Seventeen Rounds of Edits on a Nanobody Against an IrrE-like DomainStart with a glutamate. It sits on a helix of the target, carries a negative charge, and has greasy neighbours close by, so a binder has to satisfy a charge and cover an oily surface in nearly the same place. The target is the IrrE N-terminal-like domain-containing protein from Tissierellia, and the chain used here may be only one domain of it. Every structure below was computed, and so was every verdict of better or worse; nothing was measured.

Target sequence: MENIKINRIIKTIYKKYGTNPFEICKEKDILLQFIDMPFTLKGYTTTKYRTKIIFLNSKNTEFENEFTCLHELGHIFLKHQDNILFNQTCTLHNNIKEETEANFFATSMILKNMIYPHLLN

The binder was a nanobody, which meets its target mostly through three loops. Its residues are numbered straight along the chain, not by an antibody scheme.

Starting binder: QVQLVESGGGLVQPGGSLRLSCAASGFTLNNYNMYWVRQAPGKGPEWLSHMYGGIDYKKYTDSVKGRFTISRDNAKNTLYLQMNSLKPDDTAVYYCVARKLFQPGVYYWGQGTQVTVSS

Co-folded model of the target and the binder:
Amino acid sequence: MENIKINRIIKTIYKKYGTNPFEICKEKDILLQFIDMPFTLKGYTTTKYRTKIIFLNSKNTEFENEFTCLHELGHIFLKHQDNILFNQTCTLHNNIKEETEANFFATSMILKNMIYPHLLN
Amino acid sequence: QVQLVESGGGLVQPGGSLRLSCAASGFTLNNYNMYWVRQAPGKGPEWLSHMYGGIDYKKYTDSVKGRFTISRDNAKNTLYLQMNSLKPDDTAVYYCVARKLFQPGVYYWGQGTQVTVSS
Repeated sequence: MENIKINRIIKTIYKKYGTNPFEICKEKDILLQFIDMPFTLKGYTTTKYRTKIIFLNSKNTEFENEFTCLHELGHIFLKHQDNILFNQTCTLHNNIKEETEANFFATSMILKNMIYPHLLN
Repeated sequence: QVQLVESGGGLVQPGGSLRLSCAASGFTLNNYNMYWVRQAPGKGPEWLSHMYGGIDYKKYTDSVKGRFTISRDNAKNTLYLQMNSLKPDDTAVYYCVARKLFQPGVYYWGQGTQVTVSS
């Protein structure tokens, strides 16, 4: 997906739902669960009964969970493949392009939060 | 300006209960990570409990799990700590702490409220 199209999606979501990933999950009926995983895995997304579920590692720091939740939301809103484990080492069988796009989504949403806190917070 | 004001501390007998309140101003609780931290005399700070902004997910340290409950009231912009089955070892100054979403290492502290558990 071109960066211009990704930026348009980011603007739409940010303007409608804000930048808080946990509020976005609530507004979009995305289930969020904290489960124990190996420490190298940060989280992943799956679909069950047409409901998106984001799993976050209960061992993550609070900031890691904020970032990881945005990263997984990136996969959802950019219509990426489900069940891809987010791994800190990047030794994955994943689509590298999709992981790069999800990170771009996450970092862009964080930047929007820093620039426009009074409009959405 | 971010401000946190704790209240509800005091003297209580072992086995008793207290509810601490933390009134927040200058921000909305849903956009911050909220914590309760205590410091006993001569000890370092102990991070007791945490809530993420925007979700009802609560974490506790082992020493208070099952006895203490963190909660928030978004309409009053207030964080609570319900403390049950209090022990002398719970004697400490209790602080409300906030961290803005996405800003690791930037913490706002209240002034603290004293809790004393004694016969």

That glutamate is the target's Glu66. In the starting model, the binder's Arg99 formed a salt bridge with it, and Asn33 and the backbone of Phe102 each hydrogen-bonded to it. Phe102, in the third loop, also lay against the target's Pro21, Leu70, Ile110 and Asn113. The second loop covered a different patch: Tyr52 and Ile55 rested on the target's Phe22, and Tyr52 and Tyr57 on its Phe34. In the first loop, Asn30 hydrogen-bonded to the target's Asn20 and Glu23. This starting binder was the first template. Each round was compared with the template of the moment, which changed only when a variant was predicted to do better.

1. The edit was L101M, in the binder's third loop. The binder bearing L101M was predicted to stick to the target better than the template. Leu101 had lain against the target's Asn20 and Glu66. Met101 kept both and added Phe22, while the binder's Asn31 gained a hydrogen bond to the backbone of the target's Leu120. A plausible reason is that methionine's long, greasy side chain suited the aromatic Phe22. L101M was carried forward into the template.

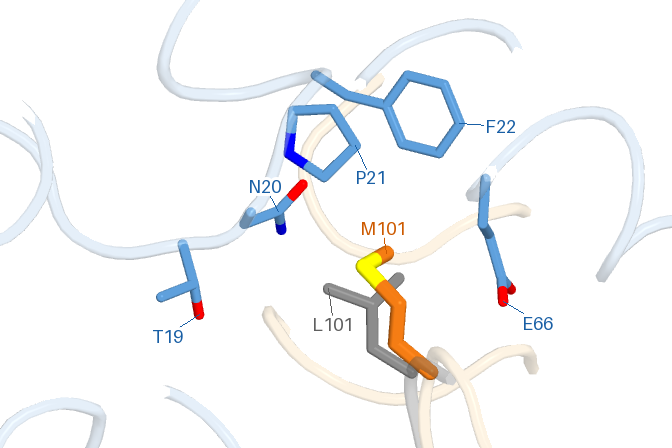
L101M in close-up, with the old side chain in gray, the new one in orange, and the target's Thr19, Asn20, Pro21, Phe22 and Glu66 in blue. Each close-up shows one of several predicted models, with close polar atoms joined by dashes; some don't hold up in repeat predictions, and the text doesn't count them.

2. The edits were N30G + Y52I, one in the first loop and one in the second. The variant was set against the template, and its predicted binding to the target was found to be inferior. Asn30 had hydrogen-bonded to the target's Asn20 through its backbone; Gly30 only grazed that residue. Tyr52 had covered Phe22, Phe34, Glu62 and Asn65, with a hydrogen bond to Asn65, whereas Ile52 kept only the two phenylalanines. Isoleucine has no polar group to offer Asn65, which may have contributed, but with two edits made together the blame can't be divided. The template stayed as it was.

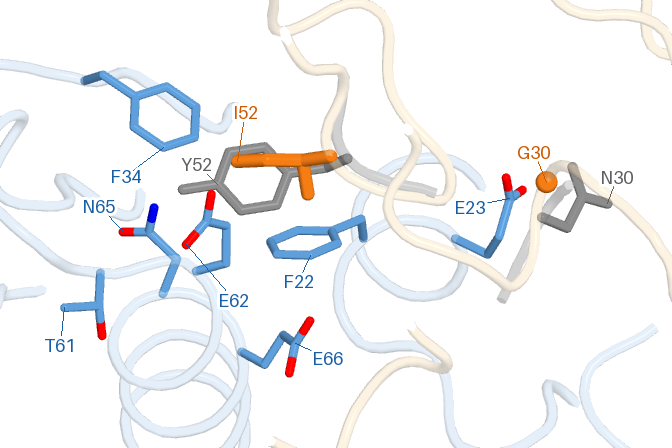
N30G + Y52I in close-up, with the target's Phe22, Glu23, Phe34, Thr61, Glu62, Asn65 and Glu66.

3. The edit was P104F, toward the far end of the third loop. P104F was predicted to weaken binding. Pro104 had rested on the target's Phe63, and Phe104 rested there too, so the contacts don't explain the result. An aromatic ring facing another aromatic ring sounds attractive, yet here it brought no predicted gain. Pro104 stayed in the template.

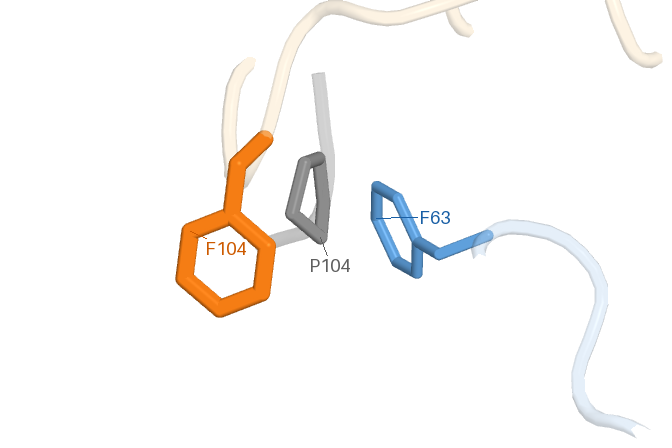
P104F in close-up, with the target's Phe63.

4. The edit was F102L, in the middle of the third loop. The binder bearing F102L was predicted to stick to the target better than the template. Phe102 had lain against Pro21, Glu66, Leu70, Ile110 and Asn113. Leu102 kept all of these, kept the backbone hydrogen bond to Glu66, and reached Thr19 as well. Its neighbour Met101 gained a backbone hydrogen bond to Asn113. Perhaps the smaller side chain, still greasy, simply fitted this spot more comfortably. F102L joined L101M in the template.

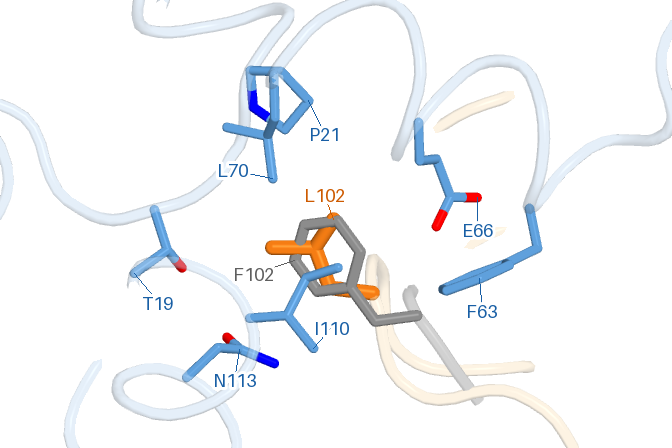
F102L in close-up, with the target's Thr19, Pro21, Phe63, Glu66, Leu70, Ile110 and Asn113.

5. The edits were Y52L + Y57G, both in the second loop. The variant was set against the template, and its predicted binding to the target was found to be far inferior. In the template, Tyr52 lay across Phe22, Phe34, Glu62, Asn65 and Glu66 and hydrogen-bonded to Asn65, while Tyr57 rested on Phe34. For the variant, the model gave no placement worth trusting, so there were no new contacts to read. Both edits took away an aromatic ring, which may be the trouble, though the round can't say which loss mattered more. The template was unchanged.

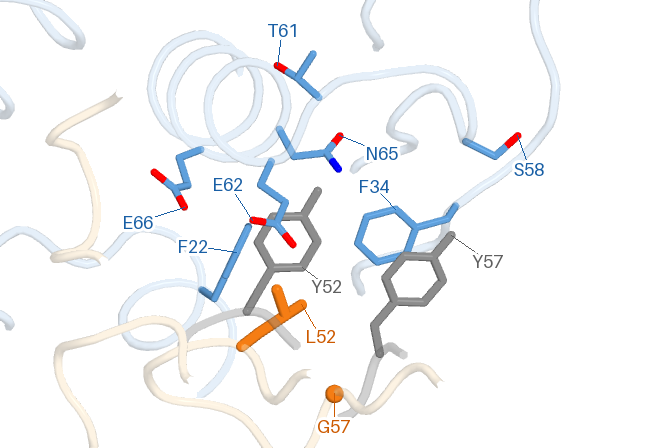
Y52L + Y57G in close-up, with the target's Phe22, Phe34, Ser58, Thr61, Glu62, Asn65 and Glu66.

6. The edit was L102E, back in the third loop. L102E was predicted to weaken binding severely. Leu102 had sat among Thr19, Pro21, Leu70, Ile110 and Asn113, beside the target's Glu66. With glutamate there, the predicted complex was too uncertain to interpret. The likely reason is charge: a negative side chain was being asked to sit in a largely greasy spot next to another negative one. Leu102 was kept.

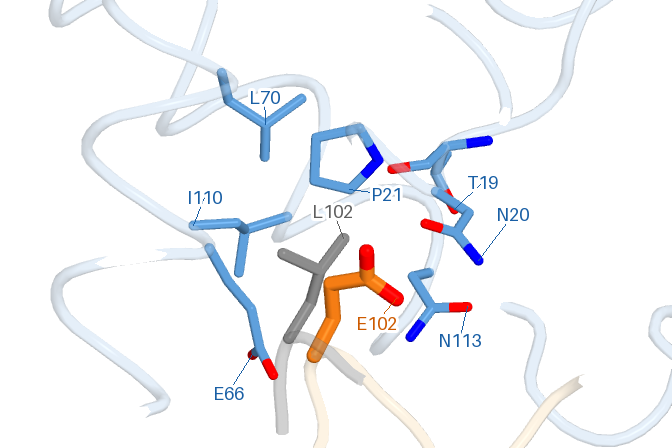
L102E in close-up, with the target's Thr19, Asn20, Pro21, Glu66, Leu70, Ile110 and Asn113.

7. The edits were Y35G + G53D, in the first and second loops. The binder bearing Y35G + G53D was predicted to stick to the target much worse than the template. Tyr35 had rested on the target's Glu62, and Gly35 made no lasting contact. Gly53 had hydrogen-bonded to Asn20 through its backbone; Asp53 instead brought a negative charge close to the target's Glu23. Asn30 also lost its hydrogen bonds to Asn20 and Glu23. There were gains, a hydrogen bond from Asn31 to Asn20 and a salt bridge from Arg99 to Glu62, but they did not rescue the prediction. Repulsion between like charges is one plausible cause, though the loss of Tyr35 can't be separated from it. The template held.

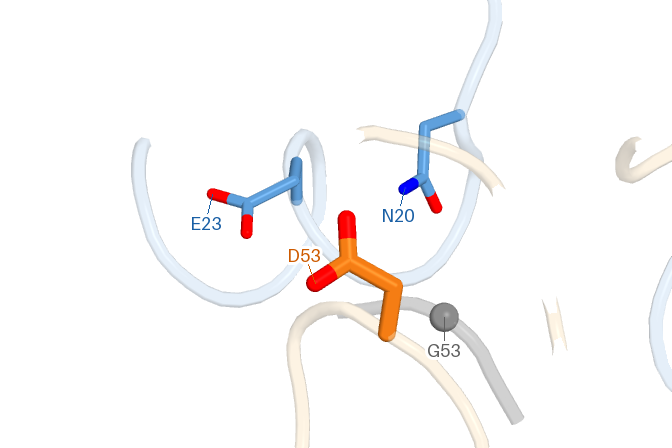
G53D in close-up, with the target's Asn20 and Glu23.

8. The edit was Y52M, in the second loop and this time on its own. The Y52M variant was set against the template, and its predicted binding to the target was found to be inferior. Met52 still lay against Phe22, Phe34, Glu62 and Asn65, but the contact with Glu66 and the hydrogen bond to Asn65 were gone. Elsewhere, Asn30 and Gly53 lost their backbone hydrogen bonds to Asn20, and Met101 drew away from that residue; Tyr35 gained a hydrogen bond to Glu62. Methionine is greasy enough for the phenylalanines but lacks tyrosine's hydroxyl, which may be what was missed. Tyr52 stayed.

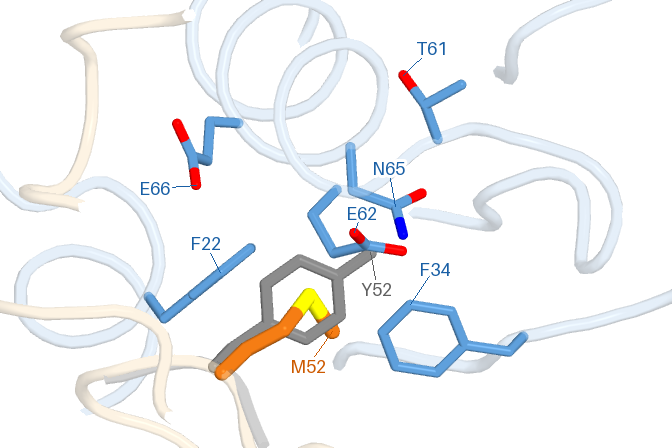
Y52M in close-up, with the target's Phe22, Phe34, Thr61, Glu62, Asn65 and Glu66.

9. The edit was G53V, next door in the second loop. G53V was predicted to weaken binding badly. Gly53 had hydrogen-bonded to the target's Asn20 through its backbone, and Val53 held no steady contact with the target at all. Glycine has no side chain to accommodate, so the added bulk may have been the problem. Gly53 remained in the template.

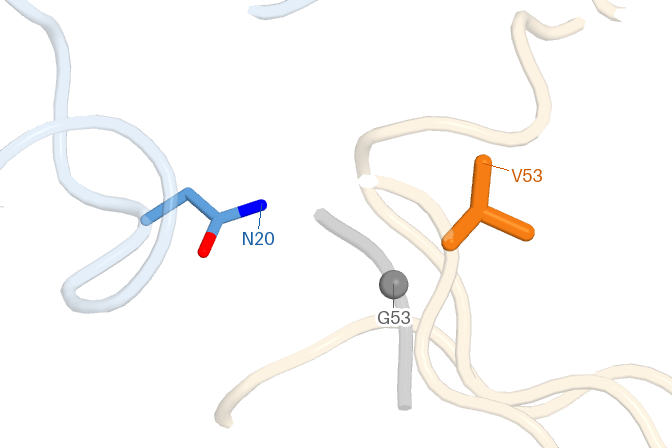
G53V in close-up, with the target's Asn20.

10. The edit was K100H, in the third loop. The binder bearing K100H was predicted to stick to the target about as well as the template. Lys100 had made only light contact with Asn113 and Pro117, and His100 touched Asn113 just as lightly. Around it, Gln103 gained a hydrogen bond to Asn113, while Asn30 lost its bond to Glu23 and Met101 its backbone bond to Asn113. A side chain so lightly engaged probably had little to lose. With no predicted gain, Lys100 stayed.

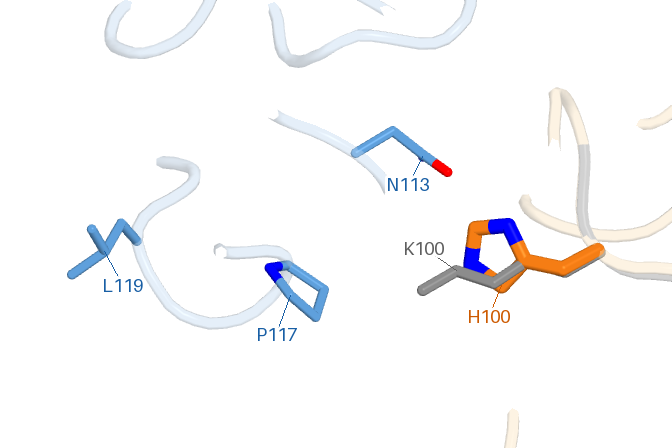
K100H in close-up, with the target's Asn113, Pro117 and Leu119.

11. The edits were G54L + I55V, side by side in the second loop. The variant was set against the template, and its predicted binding to the target was found to be superior. Gly54 had only brushed Asn20, Phe22, Glu23 and Lys26; Leu54 settled against Phe22 and Glu23. Val55 kept Phe22 and Phe34 but gave up Leu32. Asn31 gained a hydrogen bond to Asn20, and Tyr52 and Lys59 gained bonds to the backbones of Glu62 and Asn60. Against that, Asn30 lost its bond to Glu23, Gly53 its backbone bond to Asn20, and Tyr52 its packing against Asn65. The new greasy contact with Phe22 is a reasonable explanation, but the pair was tested only together. Both edits were carried forward, alongside L101M and F102L.

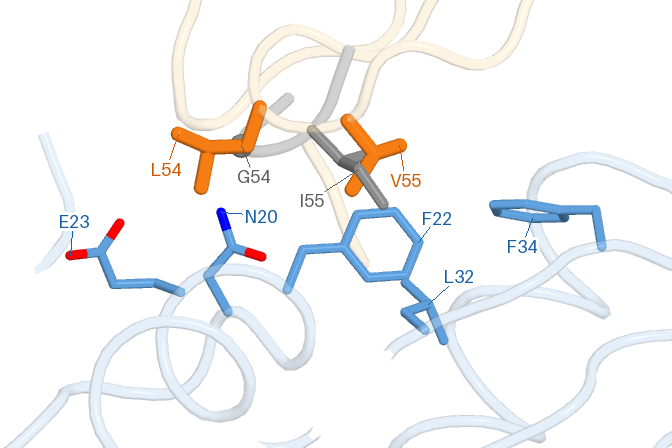
G54L + I55V in close-up, with the target's Asn20, Phe22, Glu23, Leu32 and Phe34.

12. The edit was L102Y, in the third loop. L102Y was predicted to weaken binding by a wide margin. Leu102 had lain against Thr19, Pro21, Glu66, Leu70, Ile110 and Asn113, with its backbone bonded to Glu66. With tyrosine, the model could not settle on a reliable arrangement. Tyrosine is bulkier than leucine and brings a polar hydroxyl, and either feature may have counted against it in this greasy setting. Leu102 stayed.

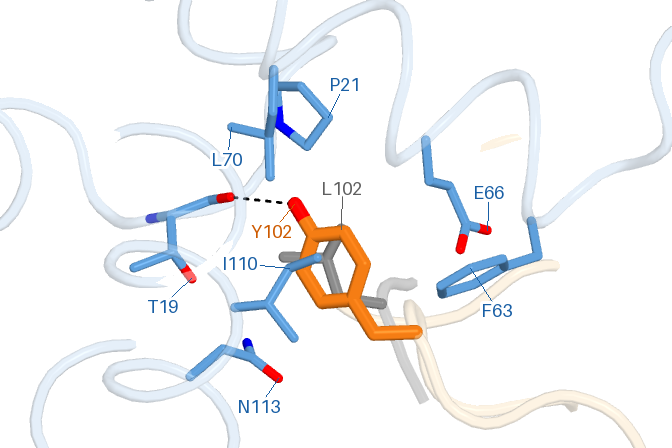
L102Y in close-up, with the target's Thr19, Pro21, Phe63, Glu66, Leu70, Ile110 and Asn113.

13. The edits were Y57L + L102D, in the second and third loops. The binder bearing Y57L + L102D was predicted to stick to the target far worse than the template. Tyr57 had rested on Phe34, and Leu102 had filled its greasy spot beside Glu66. Neither replacement could be placed with any assurance. A negative aspartate near the target's negative Glu66 is an obvious suspect, but the change at Tyr57 came with it, so the damage can't be assigned. The template was kept.

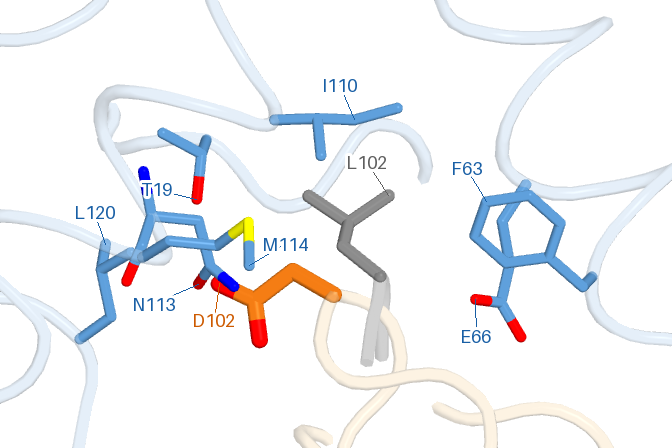
L102D laid onto the earlier design's pose, with the target's Thr19, Phe63, Glu66, Ile110, Asn113, Met114 and Leu120.

14. The edit was Y57N, in the second loop. The Y57N variant was set against the template, and its predicted binding to the target was found to be far inferior. Tyr57 had lain against the target's Phe34; for Asn57, the predicted pose was too shaky to yield contacts. Asparagine is smaller, polar and without a ring, so it probably offered Phe34 a poor partner. Tyr57 stayed.

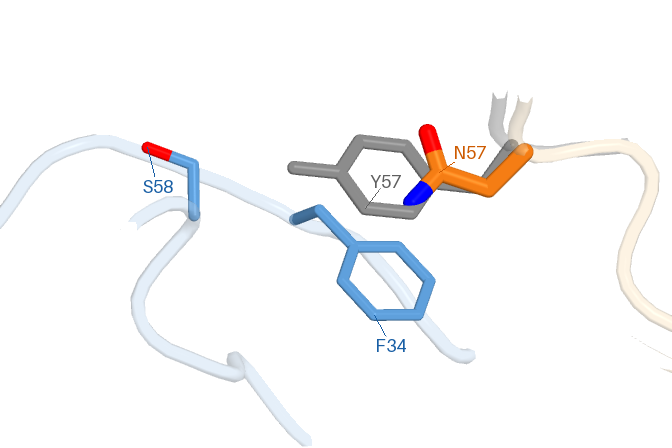
Y57N in close-up, with the target's Phe34 and Ser58.

15. The edit was G26W, at the start of the first loop. G26W was predicted to have no real effect on binding. Gly26 had just skimmed the target's Asn121, and Trp26 made no steady contact. Even a very large side chain changes little, it seems, where the target is barely within reach. Gly26 was retained.

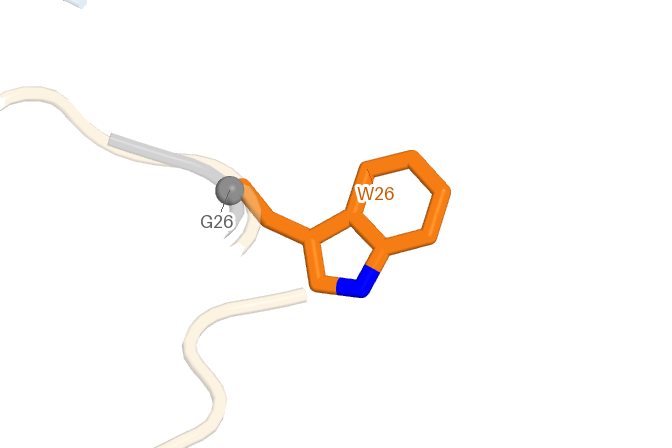
G26W in close-up, with no target residue close enough to be drawn.

16. The edit was Y57L, in the second loop, now by itself. The binder bearing Y57L was predicted to stick to the target far worse than the template. Tyr57 had rested on Phe34, and no dependable position emerged for Leu57. Leucine is greasy, so greasiness alone was evidently not enough; the aromatic ring may be what Phe34 called for. This also showed that Y57L was sufficient for a large predicted loss without L102D, whose own share in round 13 remained unknown. Tyr57 was kept.

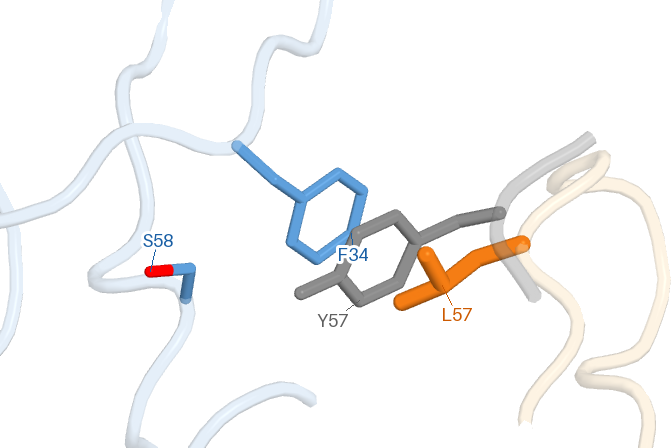
Y57L in close-up, with the target's Phe34 and Ser58.

17. The edit was L54H, in the second loop. The L54H variant was set against the template, and its predicted binding to the target was found to be far inferior. Leu54 had lain against Phe22 and Glu23. His54 kept Glu23 but lost Phe22. Histidine is more polar than leucine, which probably made it a weaker match for the phenylalanine. Leu54 stayed.

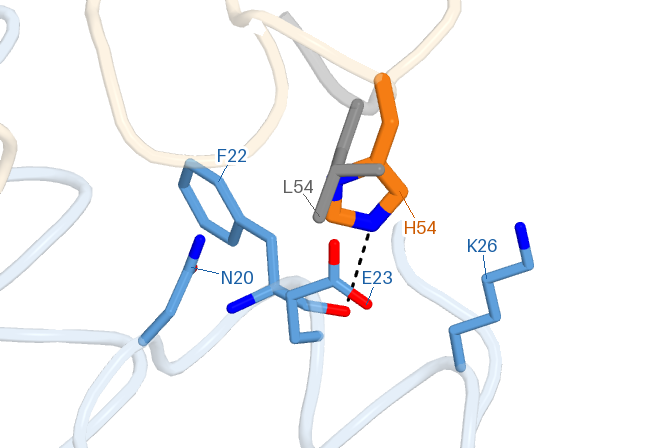
L54H in close-up, with the target's Asn20, Phe22, Glu23 and Lys26.

The overall best was therefore the template set in round 11, which carried L101M, F102L, G54L and I55V. It was predicted to bind far better than the starting binder, with moderate confidence in its modelled interface.

Final binder: QVQLVESGGGLVQPGGSLRLSCAASGFTLNNYNMYWVRQAPGKGPEWLSHMYGLVDYKKYTDSVKGRFTISRDNAKNTLYLQMNSLKPDDTAVYYCVARKMLQPGVYYWGQGTQVTVSS

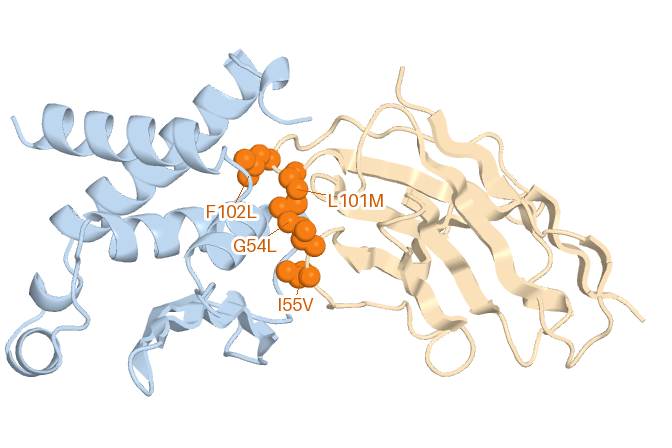
The whole final complex, with the target in pale blue, the binder in pale orange, and the side chains that differ from the start as orange spheres.

What did this target want from a binder? The predictions favored a greasy, medium-sized side chain at position 102, among the target's Pro21, Leu70 and Ile110. Leucine did better there than phenylalanine, while tyrosine and glutamate did far worse; aspartate also failed, but only alongside Y57L. Position 57 called for tyrosine against Phe34: asparagine and leucine each failed badly alone, and glycine failed in a pair. Position 52 also favored tyrosine, which joins an aromatic face to a polar hydroxyl. Methionine alone was worse, and isoleucine and leucine lost in company with other edits.

Around Phe22, the predictions favored greasy side chains: methionine over leucine at 101, and leucine over histidine at 54. Leucine's advantage over the original glycine at 54 was seen only together with I55V. Position 53 was best left as glycine, since valine was far worse alone and aspartate far worse beside Y35G. Its backbone bond to Asn20 can't be the whole story, because the winning pair in round 11 lost that bond too.

Arg99 and Asn33 were never edited, but their contacts with Glu66 persisted in the final model, and a positive or hydrogen-bonding partner makes sense there. Near the target's Glu23, Glu62 and Glu66, added negative charge is the thing to avoid; L102E is the clearest case. Pro104 was favored over phenylalanine for reasons the contacts don't show. Positions 26 and 100 tolerated the changes tried, so they look like poor places to seek large gains.